Interviewer: The target is hemolysin from Enterococcus faecalis, with the sequence: SNADEVENLYTQVADNEYLVQGRMLIDEFNEVFETDLHMSDVDTMAGYLITALGTIPDEGEKPSFEVGNIKLTAEEMEGTRLLVLRVHFYDEE

The starting minibinder is: SEREELDPMFREIVQELFLLLKAAAEAGDDEAIEQLRRILARAVNVFAAGDDPEQYRRMREVFDEAREQIAEFKAQNPDIGEAAARRRRRQQ

This is the structural model for those sequences.
């Protein structure tokens, strides 16, 4: 059902830290976290991070990309598929 | 399996596109960059989708199209293609 599809998109693991499914749409991410990420023609958070990194991470490598007050980490790969991103929000001063 | 076939296709396509993008950026060719960016976007969008049989068929179609588009791009932009090939040889 539609409810099952939404329920597994993200999980909070600390006050300012989340695990996010790679298939989560950028528009969904922005709505949930009140952010303003964009990348022309790229739809998903996995696509966003792969494109921003400029490489496909090896399994276990866990590279990160920072944009604004957000740190996106390639937390879990399966082959070349980025399954889970770790998302950390920094306080702005 | 289908994943075992699709993973190396995705890696080859995306690695080639990153090399071409670096070469296009060095050449300052904004139109080439935009063309390559659109090919990359389509590939990364479909590969991040679900893990069901219909999506594997879709991935193969998109990856085959991307290969054709990359070949056409290189035919139309031989200097960029050669620069990318030179970069690939240095990485090996």
């Amino acid at each position: 059902s539609n409810a099952d599809e939404v329920e597994n998109l993200y999980t909070q693991v600390a006050d300012n830290e989340y695990l996010v499914q790679g298939r989560m749409l950028i528009d969904e991410f922005n709505e949930v976290f009140e952010t303003d990420l964009h990348m022309s023609d790229v739809d998903t958070m996995a696509g966003y991070l792969i494109t921003a990194l400029g490489t496909i991470p090896d399994e276990g490598e866990k590279p990160s990309f920072e944009v604004g007050n957000i740190k996106l980490t390639a937390e879990e790969m399966e082959g070349t598929r980025l399954l889970v991103l770790r998302v950390h929000f920094y306080d702005e001063e | 399996s289908e994943r075992e076939e699709l993973d190396p296709m995705f890696r080859e396509i995306v690695q080639e596109l990153f090399l071409l993008l670096k070469a296009a950026a060095e050449a300052g060719d904004d139109e080439a960059i935009e063309q390559l960016r659109r090919i990359l976007a389509r590939a990364v969008n479909v590969f991040a989708a679900g893990d069901d049989p219909e999506q594997y068929r879709r991935m193969r179609e998109v990856f085959d199209e991307a290969r054709e588009q990359i070949a056409e791009f290189k035919a139309q932009n031989p200097d960029i293609g050669e620069a990318a090939a030179r970069r690939r040889r240095r990485q090996q």

Designer: Every structure and outcome we discuss is a model's prediction, not an experimental finding.

Interviewer: Can you tell me whether the binder mutations F18->V/A41->V/V44->R/N45->L improve or worsen binding?

Designer: They greatly worsen predicted binding, and no reliable pose emerges. Leucine cannot make N45's side-chain hydrogen bonds to target D41 and D43, and arginine may crowd target V42 and G47, where V44 packs. No single mutation can be blamed.

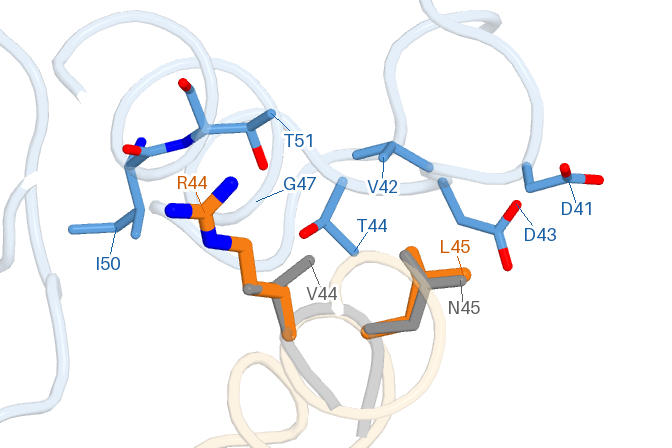
N45->L and V44->R overlaid on the parent pose near target D43 and G47, with old side chains gray, new ones orange and target residues blue. Here and below, any dashes link polar atoms that lie close in one sampled model; the description keeps to bonds found in a majority of the models.

Interviewer: Characterise the effect of F18->E on binding.

Designer: Unfavourable: modelled binding suffers badly. In the binder's first helix, F18 lies across target I50, T51, G54 and T55. Glutamate offers only a hydrogen bond to target T55, probably a poor trade for a broad nonpolar face.

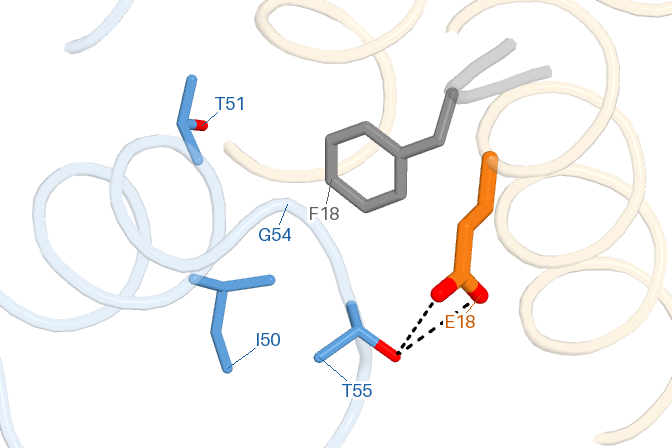
F18->E beside target I50, T51, G54 and T55.

Interviewer: Which direction does affinity move with D7->Q/R11->S/V44->R/N45->Y?

Designer: Steeply downward in the prediction, with no dependable pose. In the parent sequence, D7 hydrogen-bonds to target T80 and R11 rests against target I56 and T80. Disturbing these along with the second helix's V44 and N45 may loosen both helices.

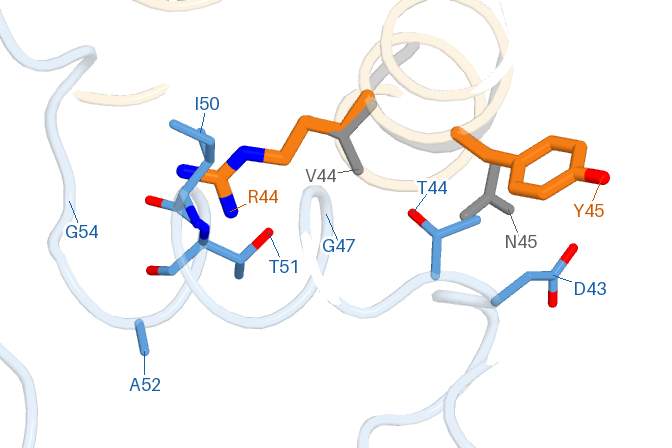
N45->Y and V44->R overlaid on the parent pose near target D43, T44 and G47.

Interviewer: Does the V14->Y/R38->K/A41->K/N45->H variant show enhanced affinity over the parent sequence?

Designer: No, predicted affinity is much diminished, and the binder's placement is uncertain. The small V14 and A41 sit against target I56 and D41 respectively, so tyrosine and lysine may fit poorly.

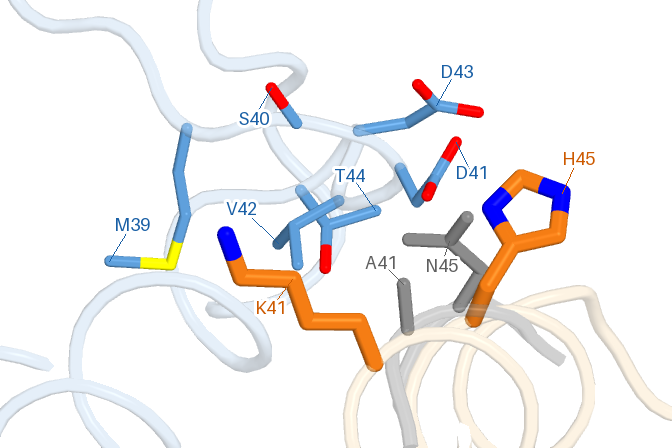
N45->H and A41->K near target D41, V42 and D43.

Interviewer: Does L40->F bring about stronger binding?

Designer: No, computed binding weakens sharply. On the second helix, L40 only grazes target T51, whereas phenylalanine packs against it. The contacts don't explain this loss.

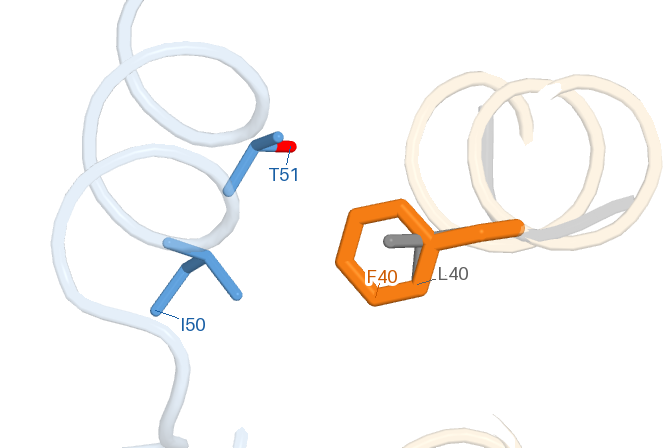
L40->F beside target I50 and T51.

Interviewer: Gain, loss or no change from R11->M/R37->S/A41->I/A48->L?

Designer: A large predicted loss, without a trustworthy pose. Serine cannot keep R37's salt bridge to target D41, and the alanines lying against target D41 and T44 both become bulkier. Any of these could contribute.

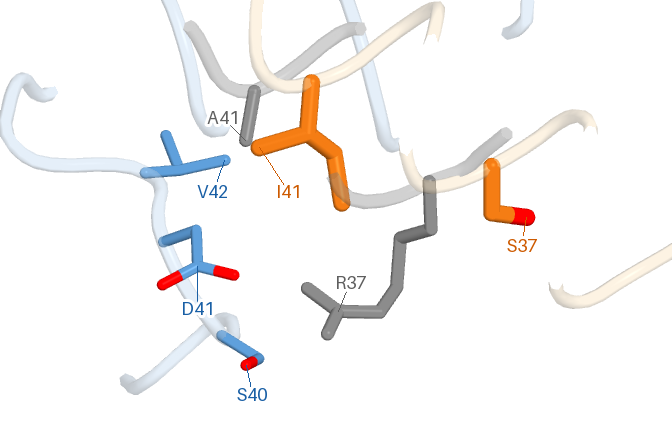
A41->I and R37->S near target S40, D41 and V42.

Interviewer: Does R37->Q/V44->S/F47->S/G50->D improve or worsen binding?

Designer: It worsens modelled binding considerably. R37's salt bridge goes, and the serines scarcely reach the target, whereas V44 packs against target V42 and G47, and F47 against target T80 and R81. A new salt bridge from R11 to target D58 apparently cannot compensate.

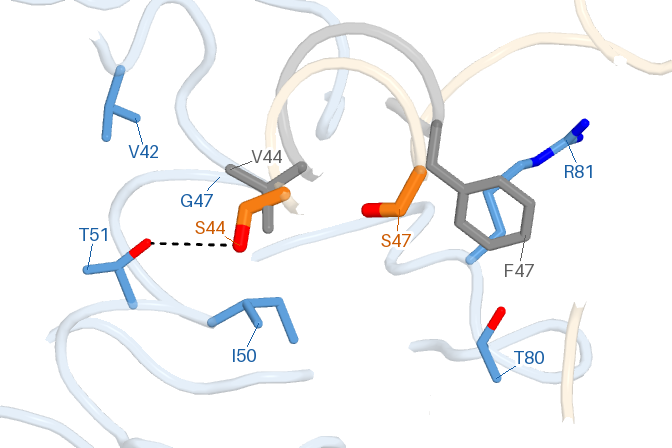
V44->S and F47->S near target V42, G47, T80 and R81.

Interviewer: How would you characterise F10->L/R37->H/A41->Y/D51->N?

Designer: Very unfavourable for predicted binding, with no settled pose. The mutations remove the charges that pair R37 with target D41 and D51 with target R81, along with F10's ring against target I56 and T80. Their effects can't be separated.

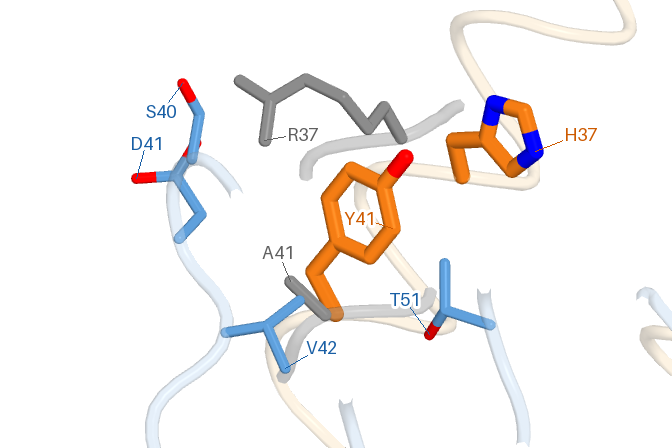
A41->Y and R37->H near target S40, D41 and V42.

Interviewer: Which way does affinity move with R3->E/F18->M/L40->S/F47->D?

Designer: Downward, as computed. Of F18's target partners, methionine keeps only G54, and aspartate hardly reaches target T80 and R81, so lost aromatic packing is a plausible cause. Binder position 3 swaps one like-charged target neighbour, R81, for another, E78.

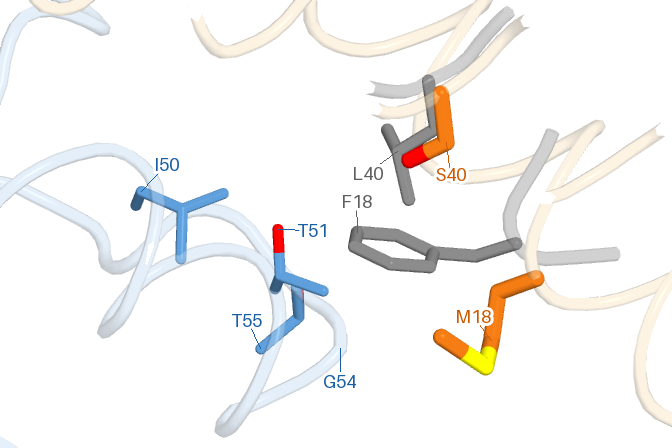
F18->M and L40->S near target I50, T51, G54 and T55.

Interviewer: Does the F47->W variant show enhanced affinity?

Designer: Yes, predicted affinity is enhanced, and this becomes the parent sequence. Tryptophan still packs against target R81, and adds a hydrogen bond to target T80 and a backbone hydrogen bond with target R81. A large ring that can also donate a hydrogen bond seems to suit this partly polar patch. Binder R3 and D7 also gain contacts with target E78 and G79 respectively.

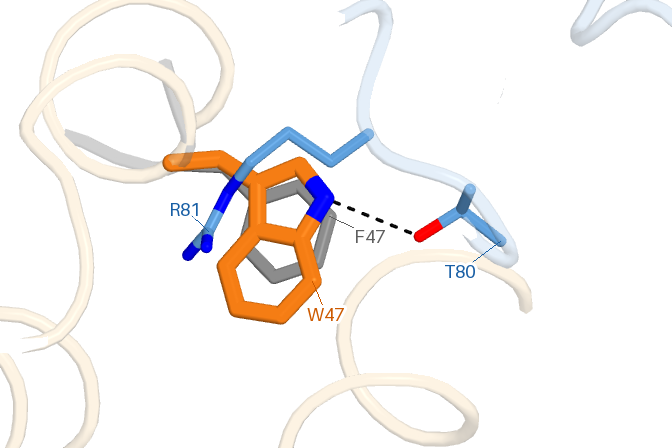
F47->W beside target T80 and R81.

Interviewer: Does F10->A/V14->L/F18->I/A41->R bring about stronger binding than the new parent sequence?

Designer: No, modelled binding weakens greatly. L14, I18 and R41 all still meet the target, but alanine gives up F10's packing on target I56 and T80, and isoleucine misses target I50 and T51. Losing both rings probably matters.

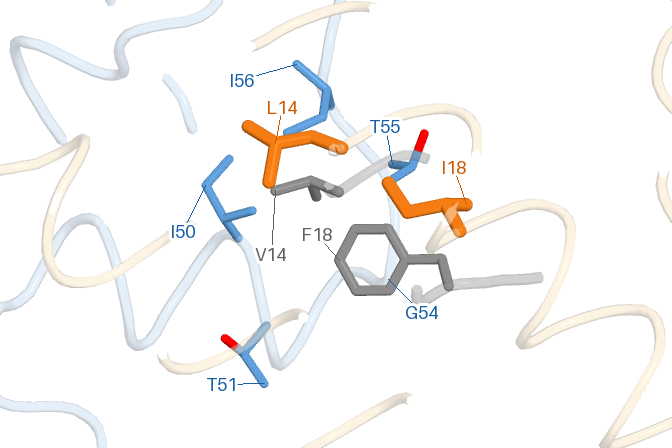
F18->I and V14->L near target I50, T51, G54, T55 and I56.

Interviewer: Gain, loss or no change from R3->E/P8->R/E34->A/N45->D?

Designer: A predicted gain, and all four join W47 in the parent sequence. E3 replaces a like-charge pairing with a salt bridge to target R81, though binder D51 loses its own bridge there. A34 removes a negative charge near target D41, and R8 makes no lasting contact. D45 hydrogen-bonds to target D43 and T44, where asparagine bonds to target D41 and D43, despite now sharing D43's charge. Better charge matching may help, but this round isolates no mutation.

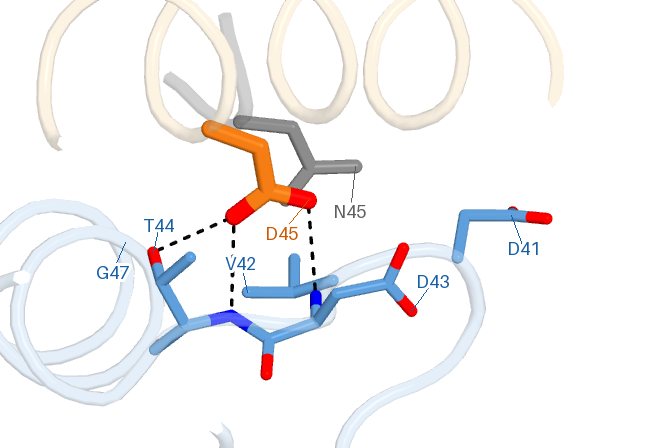
N45->D near target D41, V42, D43 and T44.

Interviewer: Can you tell me whether E3->L/F18->S/V44->G/A49->V improves or worsens binding?

Designer: It worsens it severely in the prediction. E3's salt bridge and V44's packing on target G47 disappear, and serine replaces F18's broad contact with a hydrogen bond to the backbone of target G54.

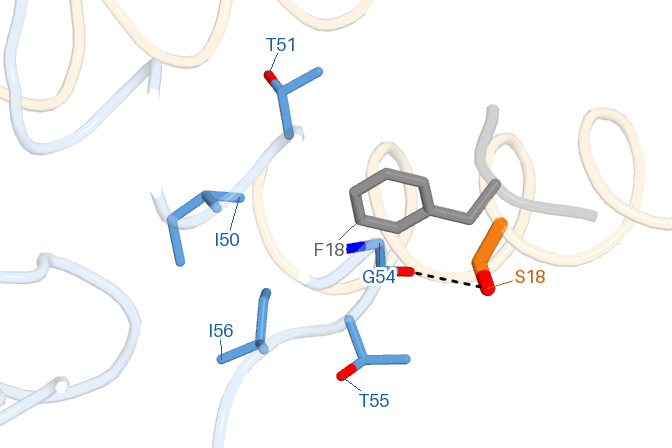
F18->S near target I50, T51, G54 and T55.

Interviewer: Characterise the effect of F18->L/R38->E/A41->V/A49->F.

Designer: Unfavourable: expected binding suffers heavily. F49 gains packing on target R23 and T44, but L18 keeps only target G54 and T55, losing I50 and T51. Being hydrophobic may not suffice at position 18, though the other mutations cloud that inference.

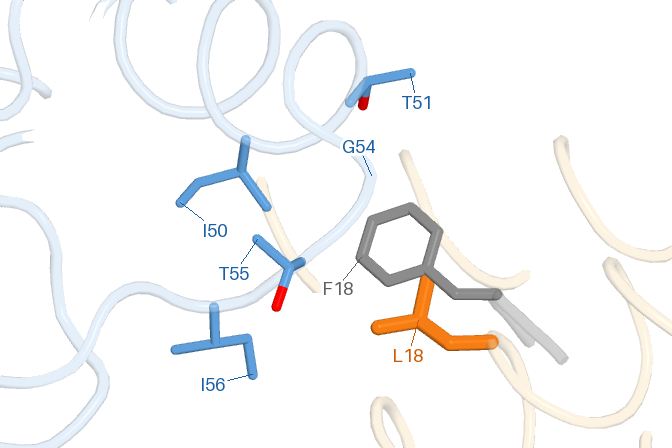
F18->L near target I50, T51, G54 and T55.

Interviewer: Which direction does affinity move with F18->Q?

Designer: Far downward, as modelled. Glutamine trades the ring's packing for a hydrogen bond to target T55, and binder D7 and R11 lose contacts too. Since it is uncharged yet fares like glutamate, the missing ring is the likelier problem in both.

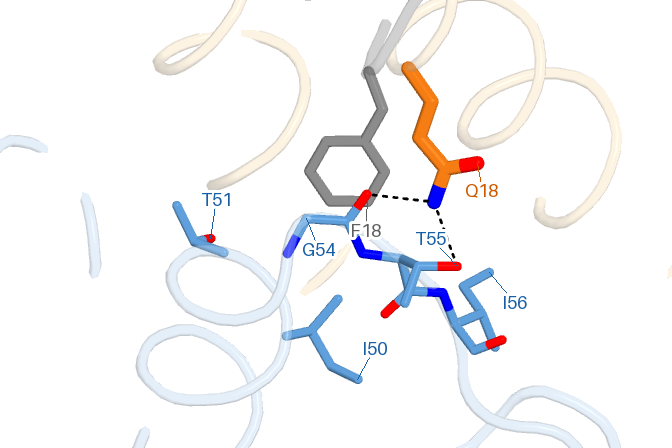
F18->Q near target I50, T51, G54 and T55.

Interviewer: Does the A49->Y variant show enhanced affinity over the parent sequence?

Designer: No, predicted affinity is comparable, so A49 stays. Alanine just brushes target R23, while tyrosine packs against target T44, a contact that seems to bring little net benefit.

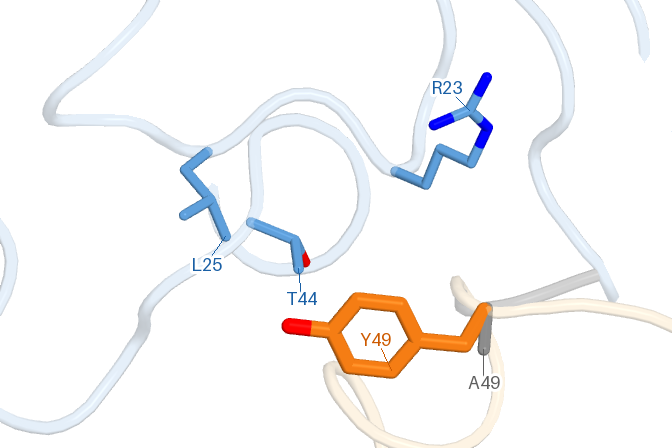
A49->Y near target R23, L25 and T44.

Interviewer: Does F10->V bring about stronger binding?

Designer: No, computed binding is much weaker. Valine keeps target T80 but loses target I56, while E3's salt bridge and W47's backbone hydrogen bond to target R81 both vanish. The ring may help seat its neighbours as well as supply its own packing.

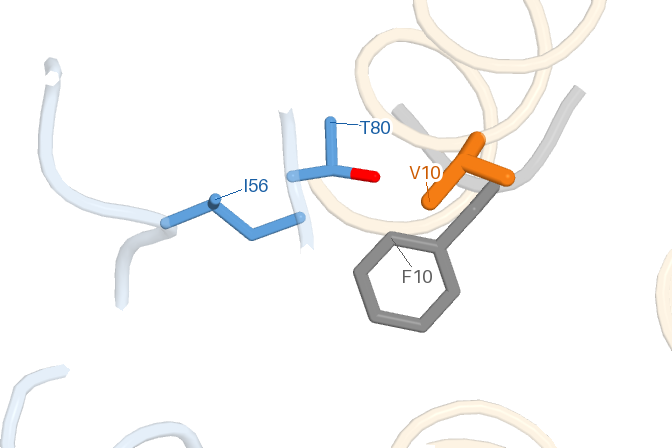
F10->V beside target I56 and T80.

Interviewer: Gain, loss or no change from E3->K/D7->L/L40->W/A48->Y?

Designer: A heavy predicted loss, with no convincing pose. Lysine would face the like charge of target R81, leucine cannot make D7's side-chain hydrogen bonds to target T80, and the new rings may crowd target T51 and T44.

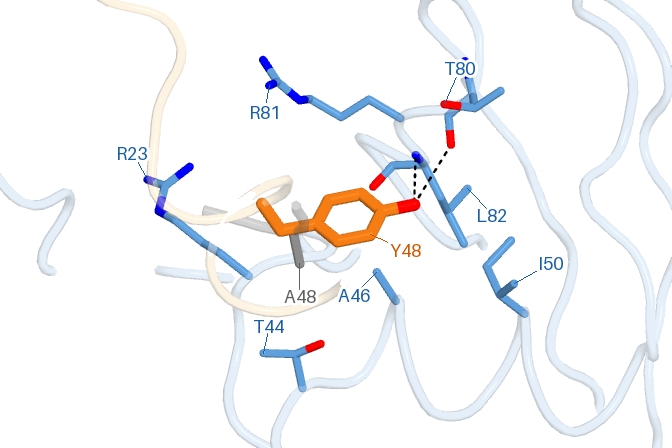
A48->Y near target T44, A46, R81 and L82.

Interviewer: Does R38->N/V44->A/A48->L/D51->N improve or worsen binding?

Designer: It worsens predicted binding greatly. Alanine only skims target G47, where V44 packs, and L48 meets target A46, R81 and L82 instead of T44. The second helix may sit less snugly, though the cause isn't isolated.

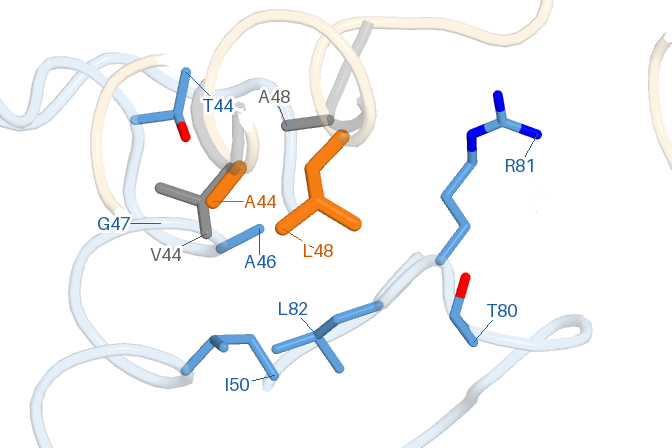
A48->L and V44->A near target T44, A46, G47, R81 and L82.

Interviewer: Which design is best overall?

Designer: The one carrying R3->E/P8->R/E34->A/N45->D/F47->W, which is predicted to bind far better than the start, with a confidently modelled interface. Its sequence is: SEEEELDRMFREIVQELFLLLKAAAEAGDDEAIAQLRRILARAVDVWAAGDDPEQYRRMREVFDEAREQIAEFKAQNPDIGEAAARRRRRQQ

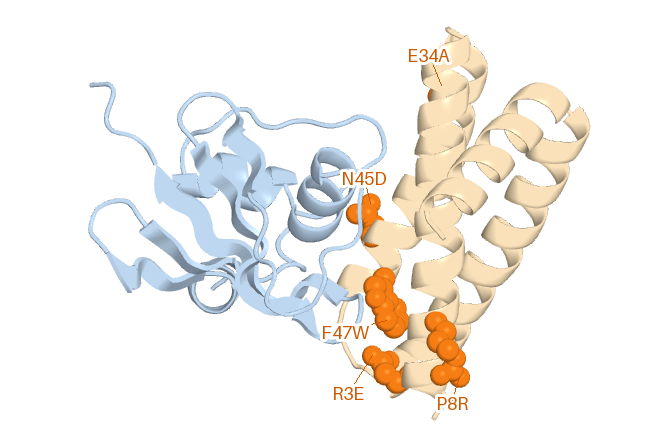
The whole final complex, with the target pale blue, the binder pale orange and side chains that differ from the start as orange spheres.

Interviewer: What does this target want from a binder?

Designer: The predictions favour three aromatic anchors: F18 across target I50, T51, G54 and T55; F10 against target I56 and T80; and W47 at target T80 and R81. Single mutations support each.

With less certainty, since the evidence comes from combined mutations, they favour E3 pairing with target R81, D7 hydrogen-bonding to target T80, and a short polar residue such as D45 bonding to the target's D43 and T44 loop. They also favour keeping the compact V14, A41, V44 and A48 where the binder's helices lie close to the target.

They argue against shrinking the anchors, trading F18's packing for a hydrogen bond, or putting phenylalanine at binder position 40. An added contact, as at binder positions 40 and 49, does not by itself improve predicted binding.